A protein surface that mixes exposed hydrocarbon with negative charge poses a double problem: a partner must cover the greasy side chains without stranding the neighbouring carboxylates away from water. The site considered here, on a DUF2949 domain-containing protein from Cyanophyceae, was such a surface, and its partner was a helical minibinder of 74 residues.

Target sequence: MTNNSNLNLFTTEGETMSPANYSKFIDFLQKDLSISAASIDVALRHREQDPGPLPMILWQYGLVTLDQLNQIYDWLESAVV

Starting binder sequence: PNERSRRAALRMARDLYSHIQLFHVKIPESQVEDLRRLVLSAVSPDDLEAVRRVNSHFDMALEIFRAKKAAAAQ

In silico complex, binder last:
């Protein structure tokens, strides 16, 4: 796969997610939090125009609840280990 | 003793500040304050450094948000 997979979606400065961890993150959003693929696509399109942390974009546009946002950040810090 | 929760809280506060700083964000202030309460609940109240850093990020974010809102209104 030669397509850019948006590996730097969570990078504001020097933080990079591996392709395997990105796939696991998308699975987490869809399966554990029941966030639709369409909602994720909306967030990614906004991020292309106004780059920012994907979880904040999801929260800003009402695509995740505050409780889900908290779960996202907890997942992100567990995945670093 | 929950270092992961501390890191997540500080990351969340930093990310909100960066997001508001860089973009024309329309988030109600009450929603920002709801996030602050949640983030602070994830750090020990005795961890004064973490509490100070979280509050500093949120205070700076709200200051920028209010300045942009005032400029747009006037």
């Amino acid at each position: 796969m030669t397509n850019n997979s948006n590996l730097n979606l969570f990078t504001t400065e020097g933080e990079t997610m591996s392709p395997a961890n990105y796939s696991k993150f998308i699975d987490f959003l869809q399966k554990d939090l029941s966030i639709s693929a369409a909602s994720i696509d909306v967030a990614l399109r906004h991020r292309e125009q106004d780059p920012g942390p994907l979880p904040m974009i999801l929260w800003q546009y009402g695509l995740v609840t505050l409780d889900q946002l908290n779960q996202i950040y907890d997942w992100l810090e567990s995945a670093v280990v | 003793p929950n270092e992961r929760s501390r890191r997540a809280a500080l990351r969340m506060a930093r990310d909100l500040y960066s997001h508001i700083q860089l973009f024309h964000v329309k988030i109600p202030e009450s929603q920002v304050e709801d996030l602050r309460r949640l983030v602070l609940s994830a750090v020990s109240p005795d961890d004064l450094e973490a509490v100070r850093r979280v509050n500093s990020h949120f205070d700076m974010a709200l200051e920028i948000f209010r300045a942009k809102k005032a400029a747009a209104a006037q």

At the outset, the binder's first helix lay across target M56 and Y73 and reached the acidic D74 and E77, while a loop and the second helix covered target W59, Q60 and L66. All structures and binding effects described here came from computation, not measurement. Each design was compared with the parent sequence, the best obtained up to that point.

## Design 1: D15L and V32L

Together, D15L and V32L were predicted to reduce binding severely. Binder D15 had rested against target P53, M56 and Y73 and hydrogen-bonded to the tyrosine, whereas V32 had no steady contact. Leucine cannot make that bond, a plausible cost, but the complex could not be modelled reliably and neither change could be singled out. Both were dropped.

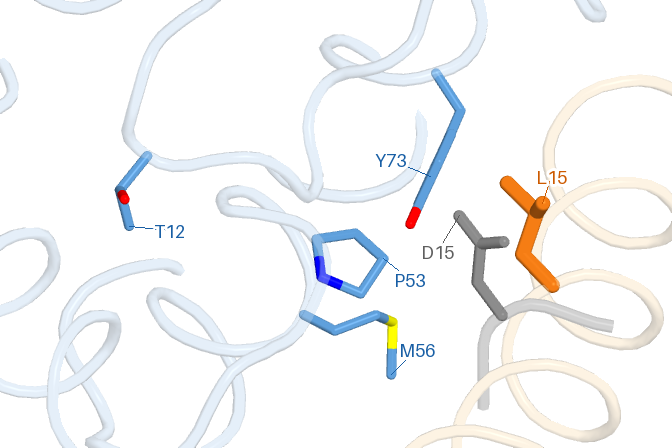
D15L beside target T12, P53, M56 and Y73, with the old side chain gray, the new one orange and target residues blue. Dashes in these pictures mark polar contacts in a single prediction; the text follows the consensus of the predictions, so the two can differ.

## Design 2: A42L

Variant A42L showed a gain in predicted affinity. The alanine, on the binder's second helix, had made no lasting contact, and the longer leucine just reached target N70. Binder A8 meanwhile lost its packing against target E77. Extra coverage at the rim may have helped, although so light a contact was thin evidence. A42L entered the parent sequence.

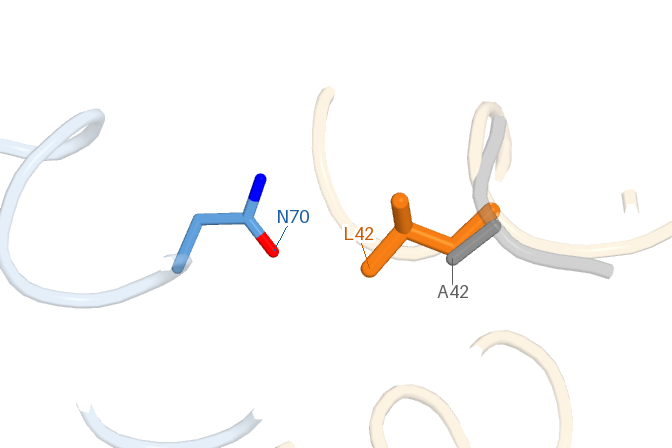
A42L beside target N70.

## Design 3: D15E and F23P

Once D15E and F23P were made, the modelled interaction was greatly strengthened. Binder E15, one methylene longer than aspartate, kept the hydrogen bond to target Y73 and also reached target E13. In the loop, proline gave up most of the phenylalanine's packing on target D50, P51 and G52, but binder L22 now lay against D50 and binder H24 hydrogen-bonded to it. Better reach, a stiffer loop or both could have been responsible. Both changes were carried forward.

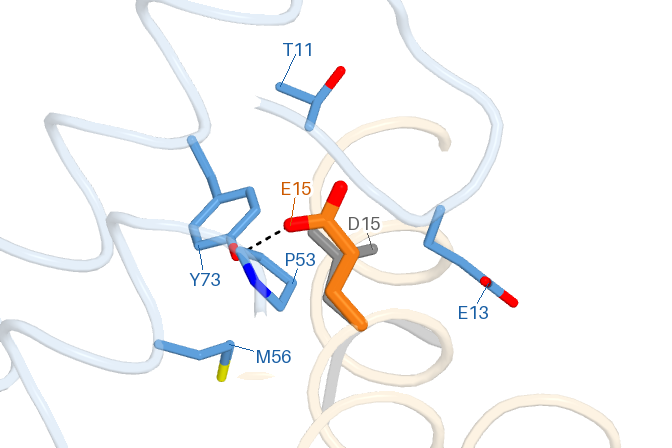
D15E among target T11, E13, P53, M56 and Y73.

## Design 4: R14E and I27K

Within the binder, R14E and I27K decreased the computed affinity. R14, on the first helix, had grazed target E15, and glutamate lost that contact. In the loop, K27 still packed against target W59 and Q60, as isoleucine had, and added hydrogen bonds to their backbone. Those bonds apparently failed to offset an acid placed near an acid, or a charge partly buried against tryptophan. Neither change was kept.

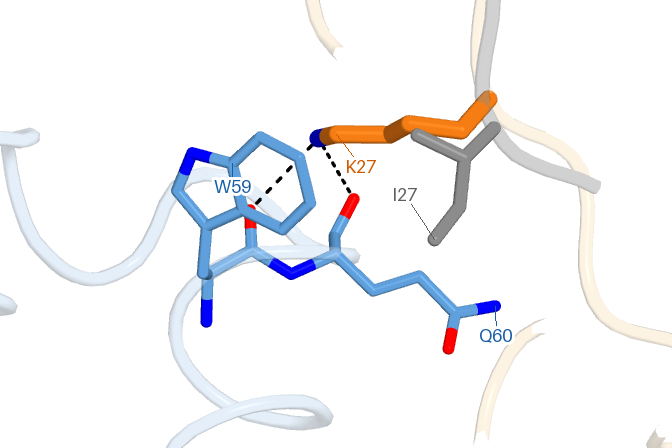
I27K beside target W59 and Q60.

## Design 5: K26M

K26M yielded a binder expected to grip the target about as firmly as the parent sequence, which was retained. Lysine and methionine alike only brushed target Q60 from the loop, so removing the charge presumably mattered little to the interface.

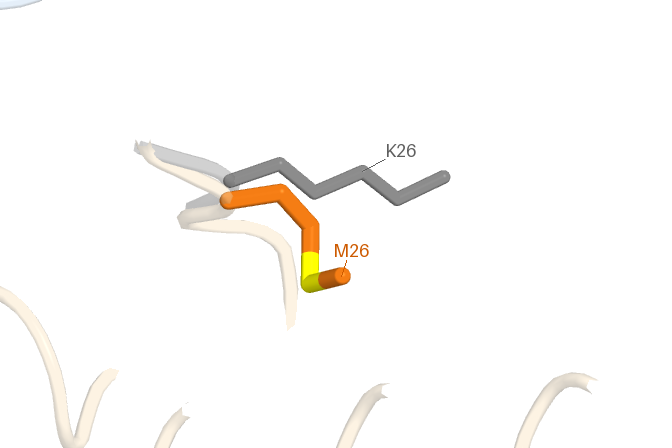
K26M, with no target residue near enough to be drawn.

## Design 6: R11N and E15Y

Carrying R11N and E15Y in the binder, the modelled complex appeared far less stable. R11 had bridged to target E77 and packed on target Y73 and L76; asparagine instead bonded to the backbone of target F10. The new tyrosine abandoned target Y73 and hydrogen-bonded to target Q60. The binder shifted as a whole, and its R4 lost the salt bridge to target D74. The two original side chains had probably held the first helix in register, and they were retained.

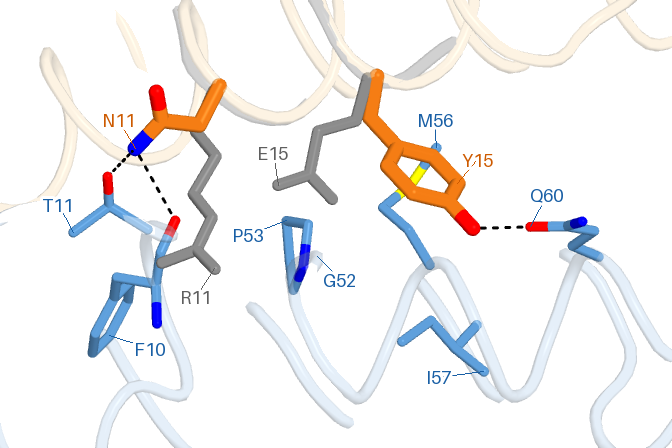
E15Y and R11N near target F10, T11, P53, M56 and Q60, with the old binder laid onto the new pose.

## Design 7: R4M and L16A

The prediction for R4M with L16A was reduced binding. Near the start of the first helix, methionine forfeited the arginine's salt bridge to target D74 and its packing on target E77, keeping only S78. Farther along, alanine scarcely reached target M56, which leucine had covered. Either the ionic or the hydrophobic loss could have accounted for the result, and the pair was set aside.

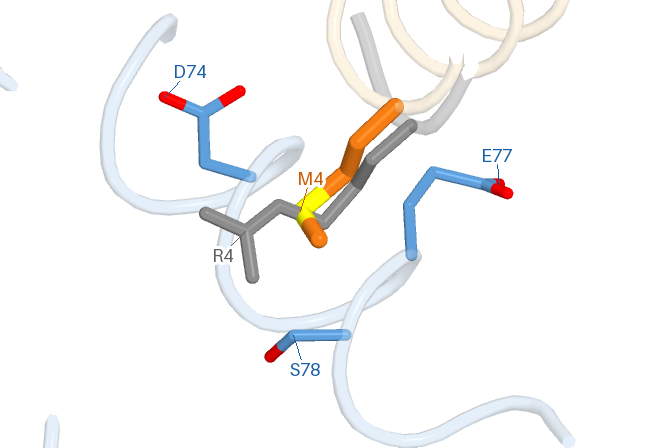
R4M beside target D74, E77 and S78.

## Design 8: R7K and Q31L

The variant with R7K and Q31L registered a loss in computed affinity and was not kept. Binder R7 had held target E77 by both a salt bridge and a hydrogen bond to its backbone. Lysine merely packed there, which suggested that charge alone could not replace the branched guanidinium group. On the second helix, L31 stayed against target W59 but lacked glutamine's bond to its backbone, so this design did not isolate the cause.

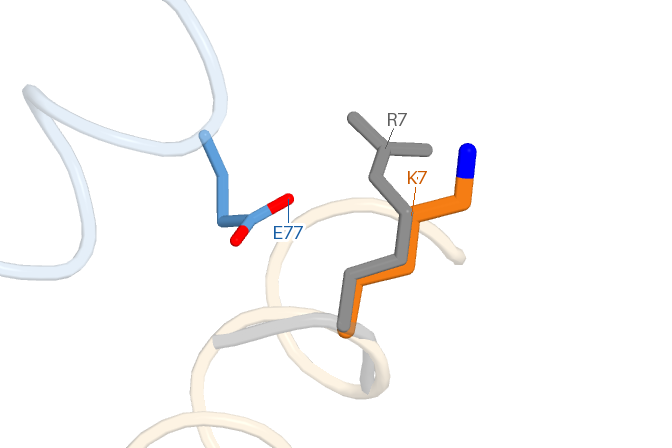
R7K beside target E77.

## Design 9: V25T and L38Q

With V25T and L38Q in place, the predicted interaction was undermined. Q38, on the second helix, met target L66 and N70 just as leucine had, but an amide is costly to dehydrate against hydrocarbon. In the loop, T25 lost valine's faint contact with target D50. Added polarity at either position was a possible cause, and the parent sequence stood.

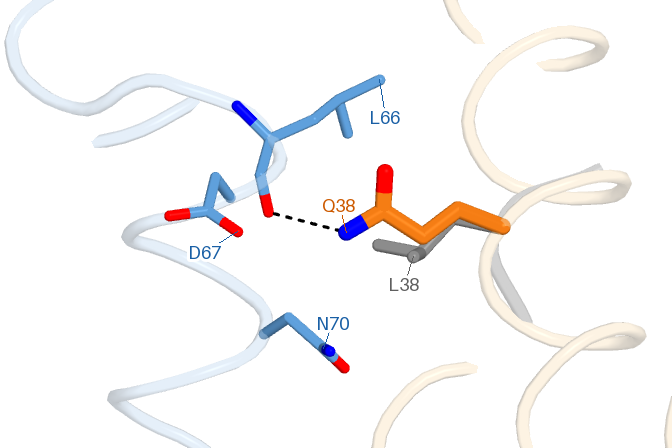
L38Q beside target L66, D67 and N70.

## Design 10: R11V

The single change R11V lowered the binder's predicted affinity. Valine still touched target Y73, but lost the packing on target L76 and the salt bridge to target E77. Arginine, which was retained, seemed to suit this spot because its long stem could lie on nonpolar groups while its tip paired with an acid.

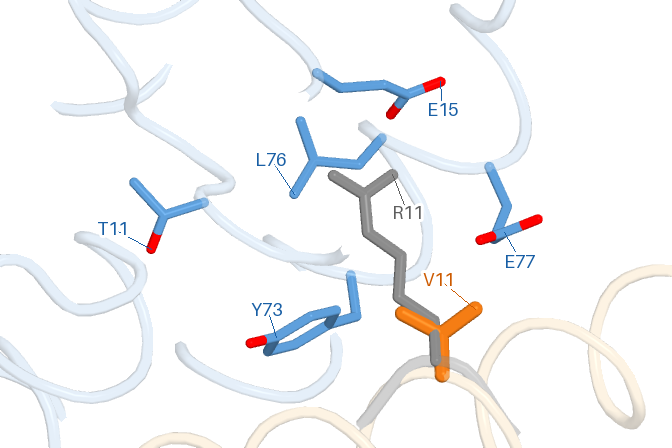
R11V among target T11, E15, Y73, L76 and E77.

## Design 11: L22N and Q31D

L22N and Q31D gave a binder predicted to hold on about as firmly as before. N22 only skimmed target D50 and P51, where leucine had packed on D50. D31 remained against target W59 without the backbone hydrogen bond. Neither lost interaction appeared essential, and the parent sequence was unchanged.

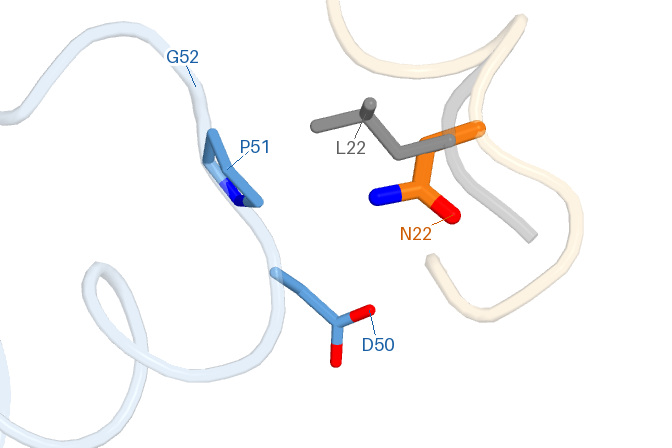
L22N beside target D50, P51 and G52.

## Design 12: I20A and K26M

Bearing I20A and K26M, the complex was computed to be more stable. Binder position 20, on the first helix, had no steady target contact before or after, and position 26 still only grazed target Q60. Elsewhere, binder V25 gained packing on target D50 and binder L35 lost it on target M56. Since K26M alone had been neutral, the benefit probably came from I20A or the combination, though the contacts did not explain it. Both joined the parent sequence.

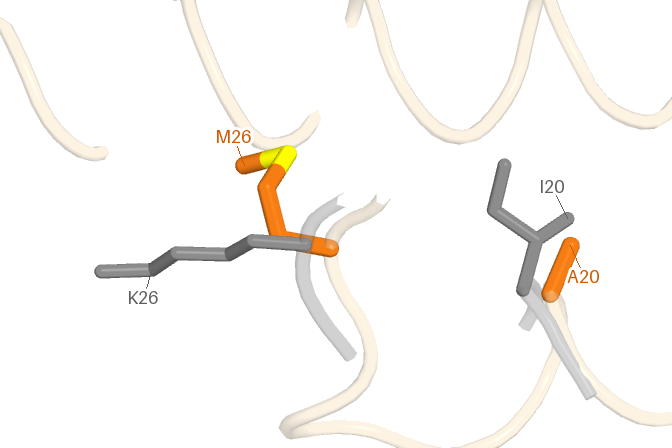
K26M and I20A, with no target residue near enough to be drawn.

## Design 13: Q31D

Examined alone, Q31D had essentially no predicted effect on binding and was not adopted. Aspartate again kept the packing against target W59 and lost the bond to its backbone. A hydrogen bond can contribute little when water offers an equally good one, as may have been the case here.

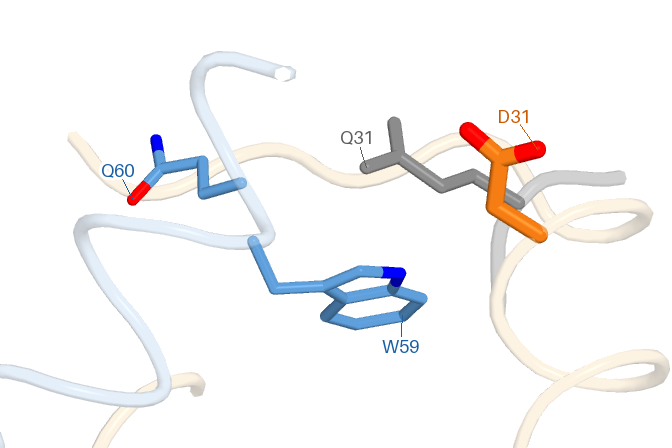
Q31D beside target W59 and Q60.

## Design 14: D47N and E63K

The variant combining D47N and E63K showed no appreciable change in computed affinity. Binder positions 47, in a loop, and 63, on the third helix, had no steady target contact in either form. Making the binder more positive away from the acidic site seemed to offer nothing, and both changes were left behind.

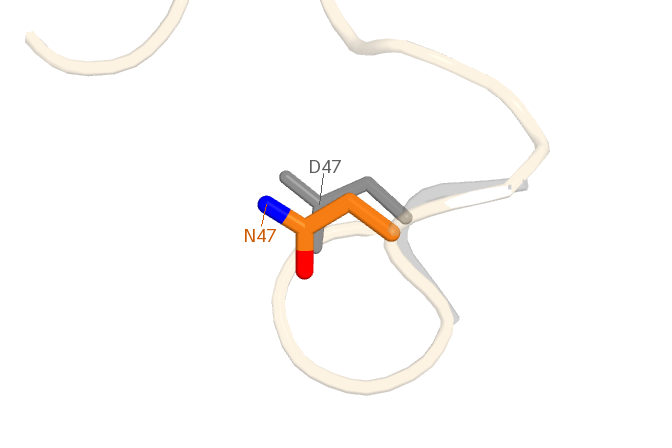
D47N, with no target residue near enough to be drawn.

## Design 15: L22F

After L22F, the modelled interaction was preserved at about its former strength. Leucine had lain against target D50 and P51, and the aromatic ring extended the contact to G52. Like the earlier asparagine, it suggested a tolerant loop position where extra surface earned little. Leucine remained.

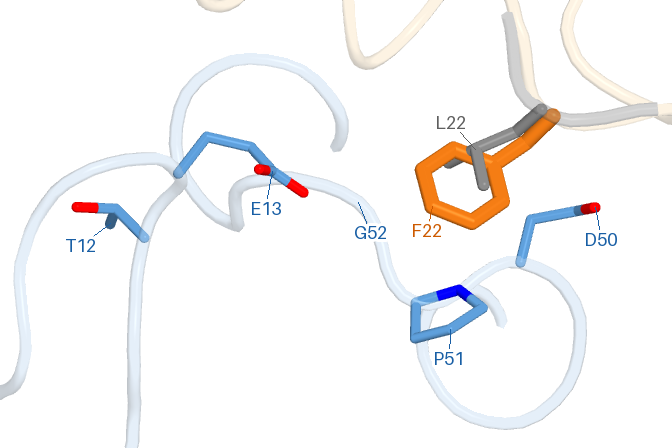
L22F among target T12, E13, D50, P51 and G52.

## Design 16: V32M

On the binder's second helix, V32M did not noticeably alter the predicted affinity. Methionine, though longer, made the same glancing contact with target W59 as valine, consistent with a peripheral position. The change was not carried forward.

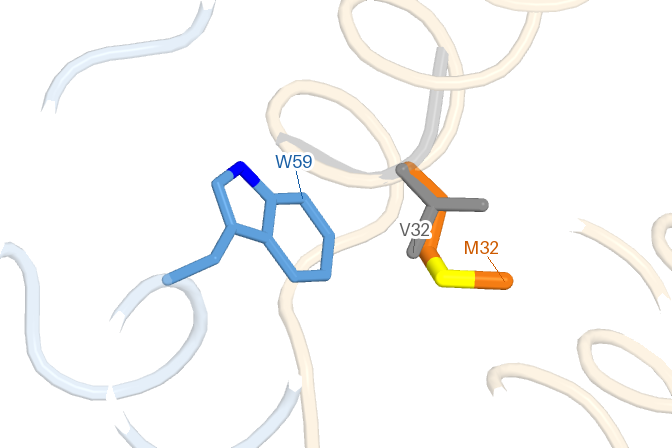
V32M beside target W59.

## Design 17: Q31M

Q31M produced a binder expected to grip about as firmly as the parent sequence, which stood. Methionine packed against target W59 without glutamine's backbone hydrogen bond. With both an acid and a nonpolar chain tolerated here, R7K became the likelier source of the loss in design 8.

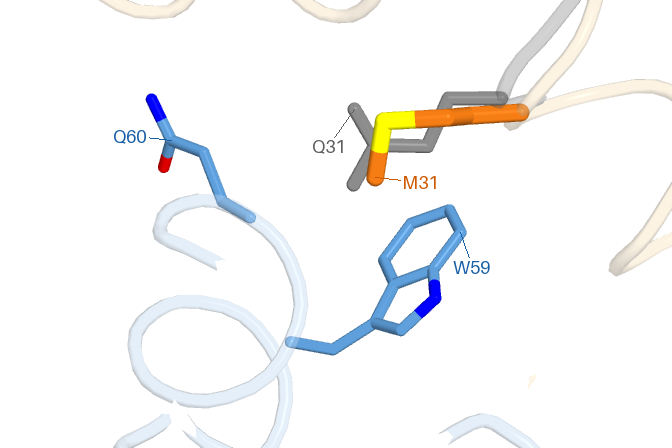
Q31M beside target W59 and Q60.

## Design 18: R4N and V25L

With R4N and V25L, the predicted complex appeared far less stable. N4 bonded to the backbone of target D74 and S78 but could not replace the salt bridge to D74. L25 packed on target Q60 instead of D50, and the backbone of binder H24 lost its bond to target D50. The missing charge, the disturbed loop or both may have done the damage. Neither change was kept.

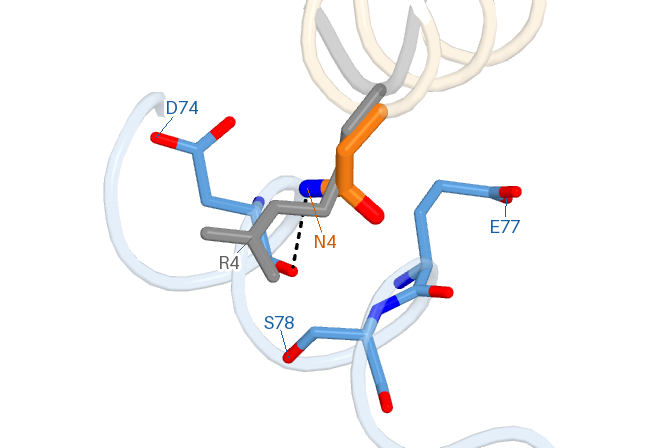
R4N beside target D74, E77 and S78.

## Design 19: M12W

M12W was predicted to reduce binding sharply and was rejected. Methionine had packed on target Y73, and the indole touched target L69 and N70 as well. However, binder A8 lost target Y73, and binder R7 lost its packing and backbone hydrogen bond with target E77. The bulky ring probably wedged the first helix out of its close fit, gaining contacts at its neighbours' expense.

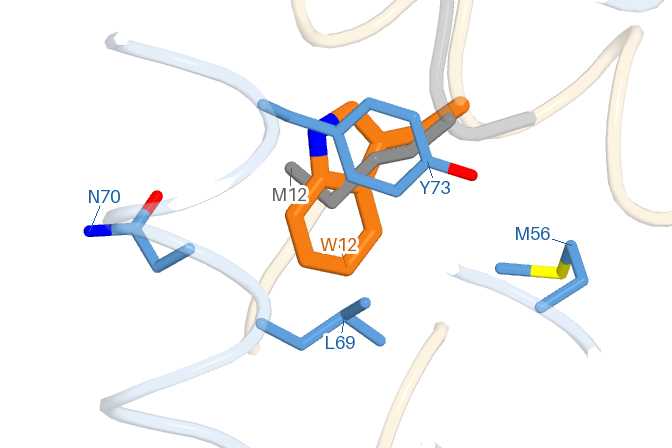
M12W among target M56, L69, N70 and Y73.

## What the site favored

The best sequence was design 12, which carried D15E, I20A, F23P, K26M and A42L and was predicted to bind far better than the start.

Final binder sequence: PNERSRRAALRMARELYSHAQLPHVMIPESQVEDLRRLVLSLVSPDDLEAVRRVNSHFDMALEIFRAKKAAAAQ

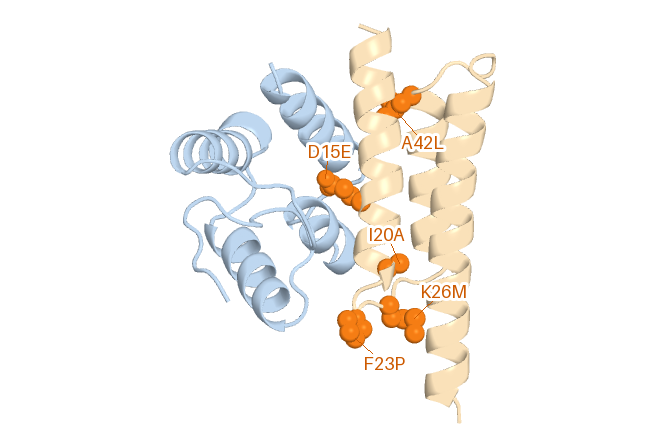
The whole final complex, with the target pale blue, the binder pale orange and side chains that differ from the start as orange spheres.

The predictions favored a first helix with arginines at positions 4, 7 and 11 facing target D74 and E77, the evidence being most direct for R11. Around target Y73, they favored a slim, flexible methionine at binder position 12 and a hydrogen-bonding carboxylate at 15. Nonpolar binder residues L16, I27, L35 and L38 covered the patch formed by target M56, W59 and L66, with L42 at its edge beside target N70. Binder H19 and H24 supplied hydrogen bonds to target Q60 and D50, respectively, though neither was varied. Glutamate at 15, proline at 23 and alanine at 20 were favored only as members of pairs.

Designs fared worse in the predictions when they replaced those arginines, removed the acid at 15, crowded position 12, or included smaller or more polar residues over the hydrophobic patch. Binder positions 22, 26, 31 and 32 accepted some substitutions with little computed effect, as did the remote 47 and 63, and an added contact was no assurance of better predicted binding.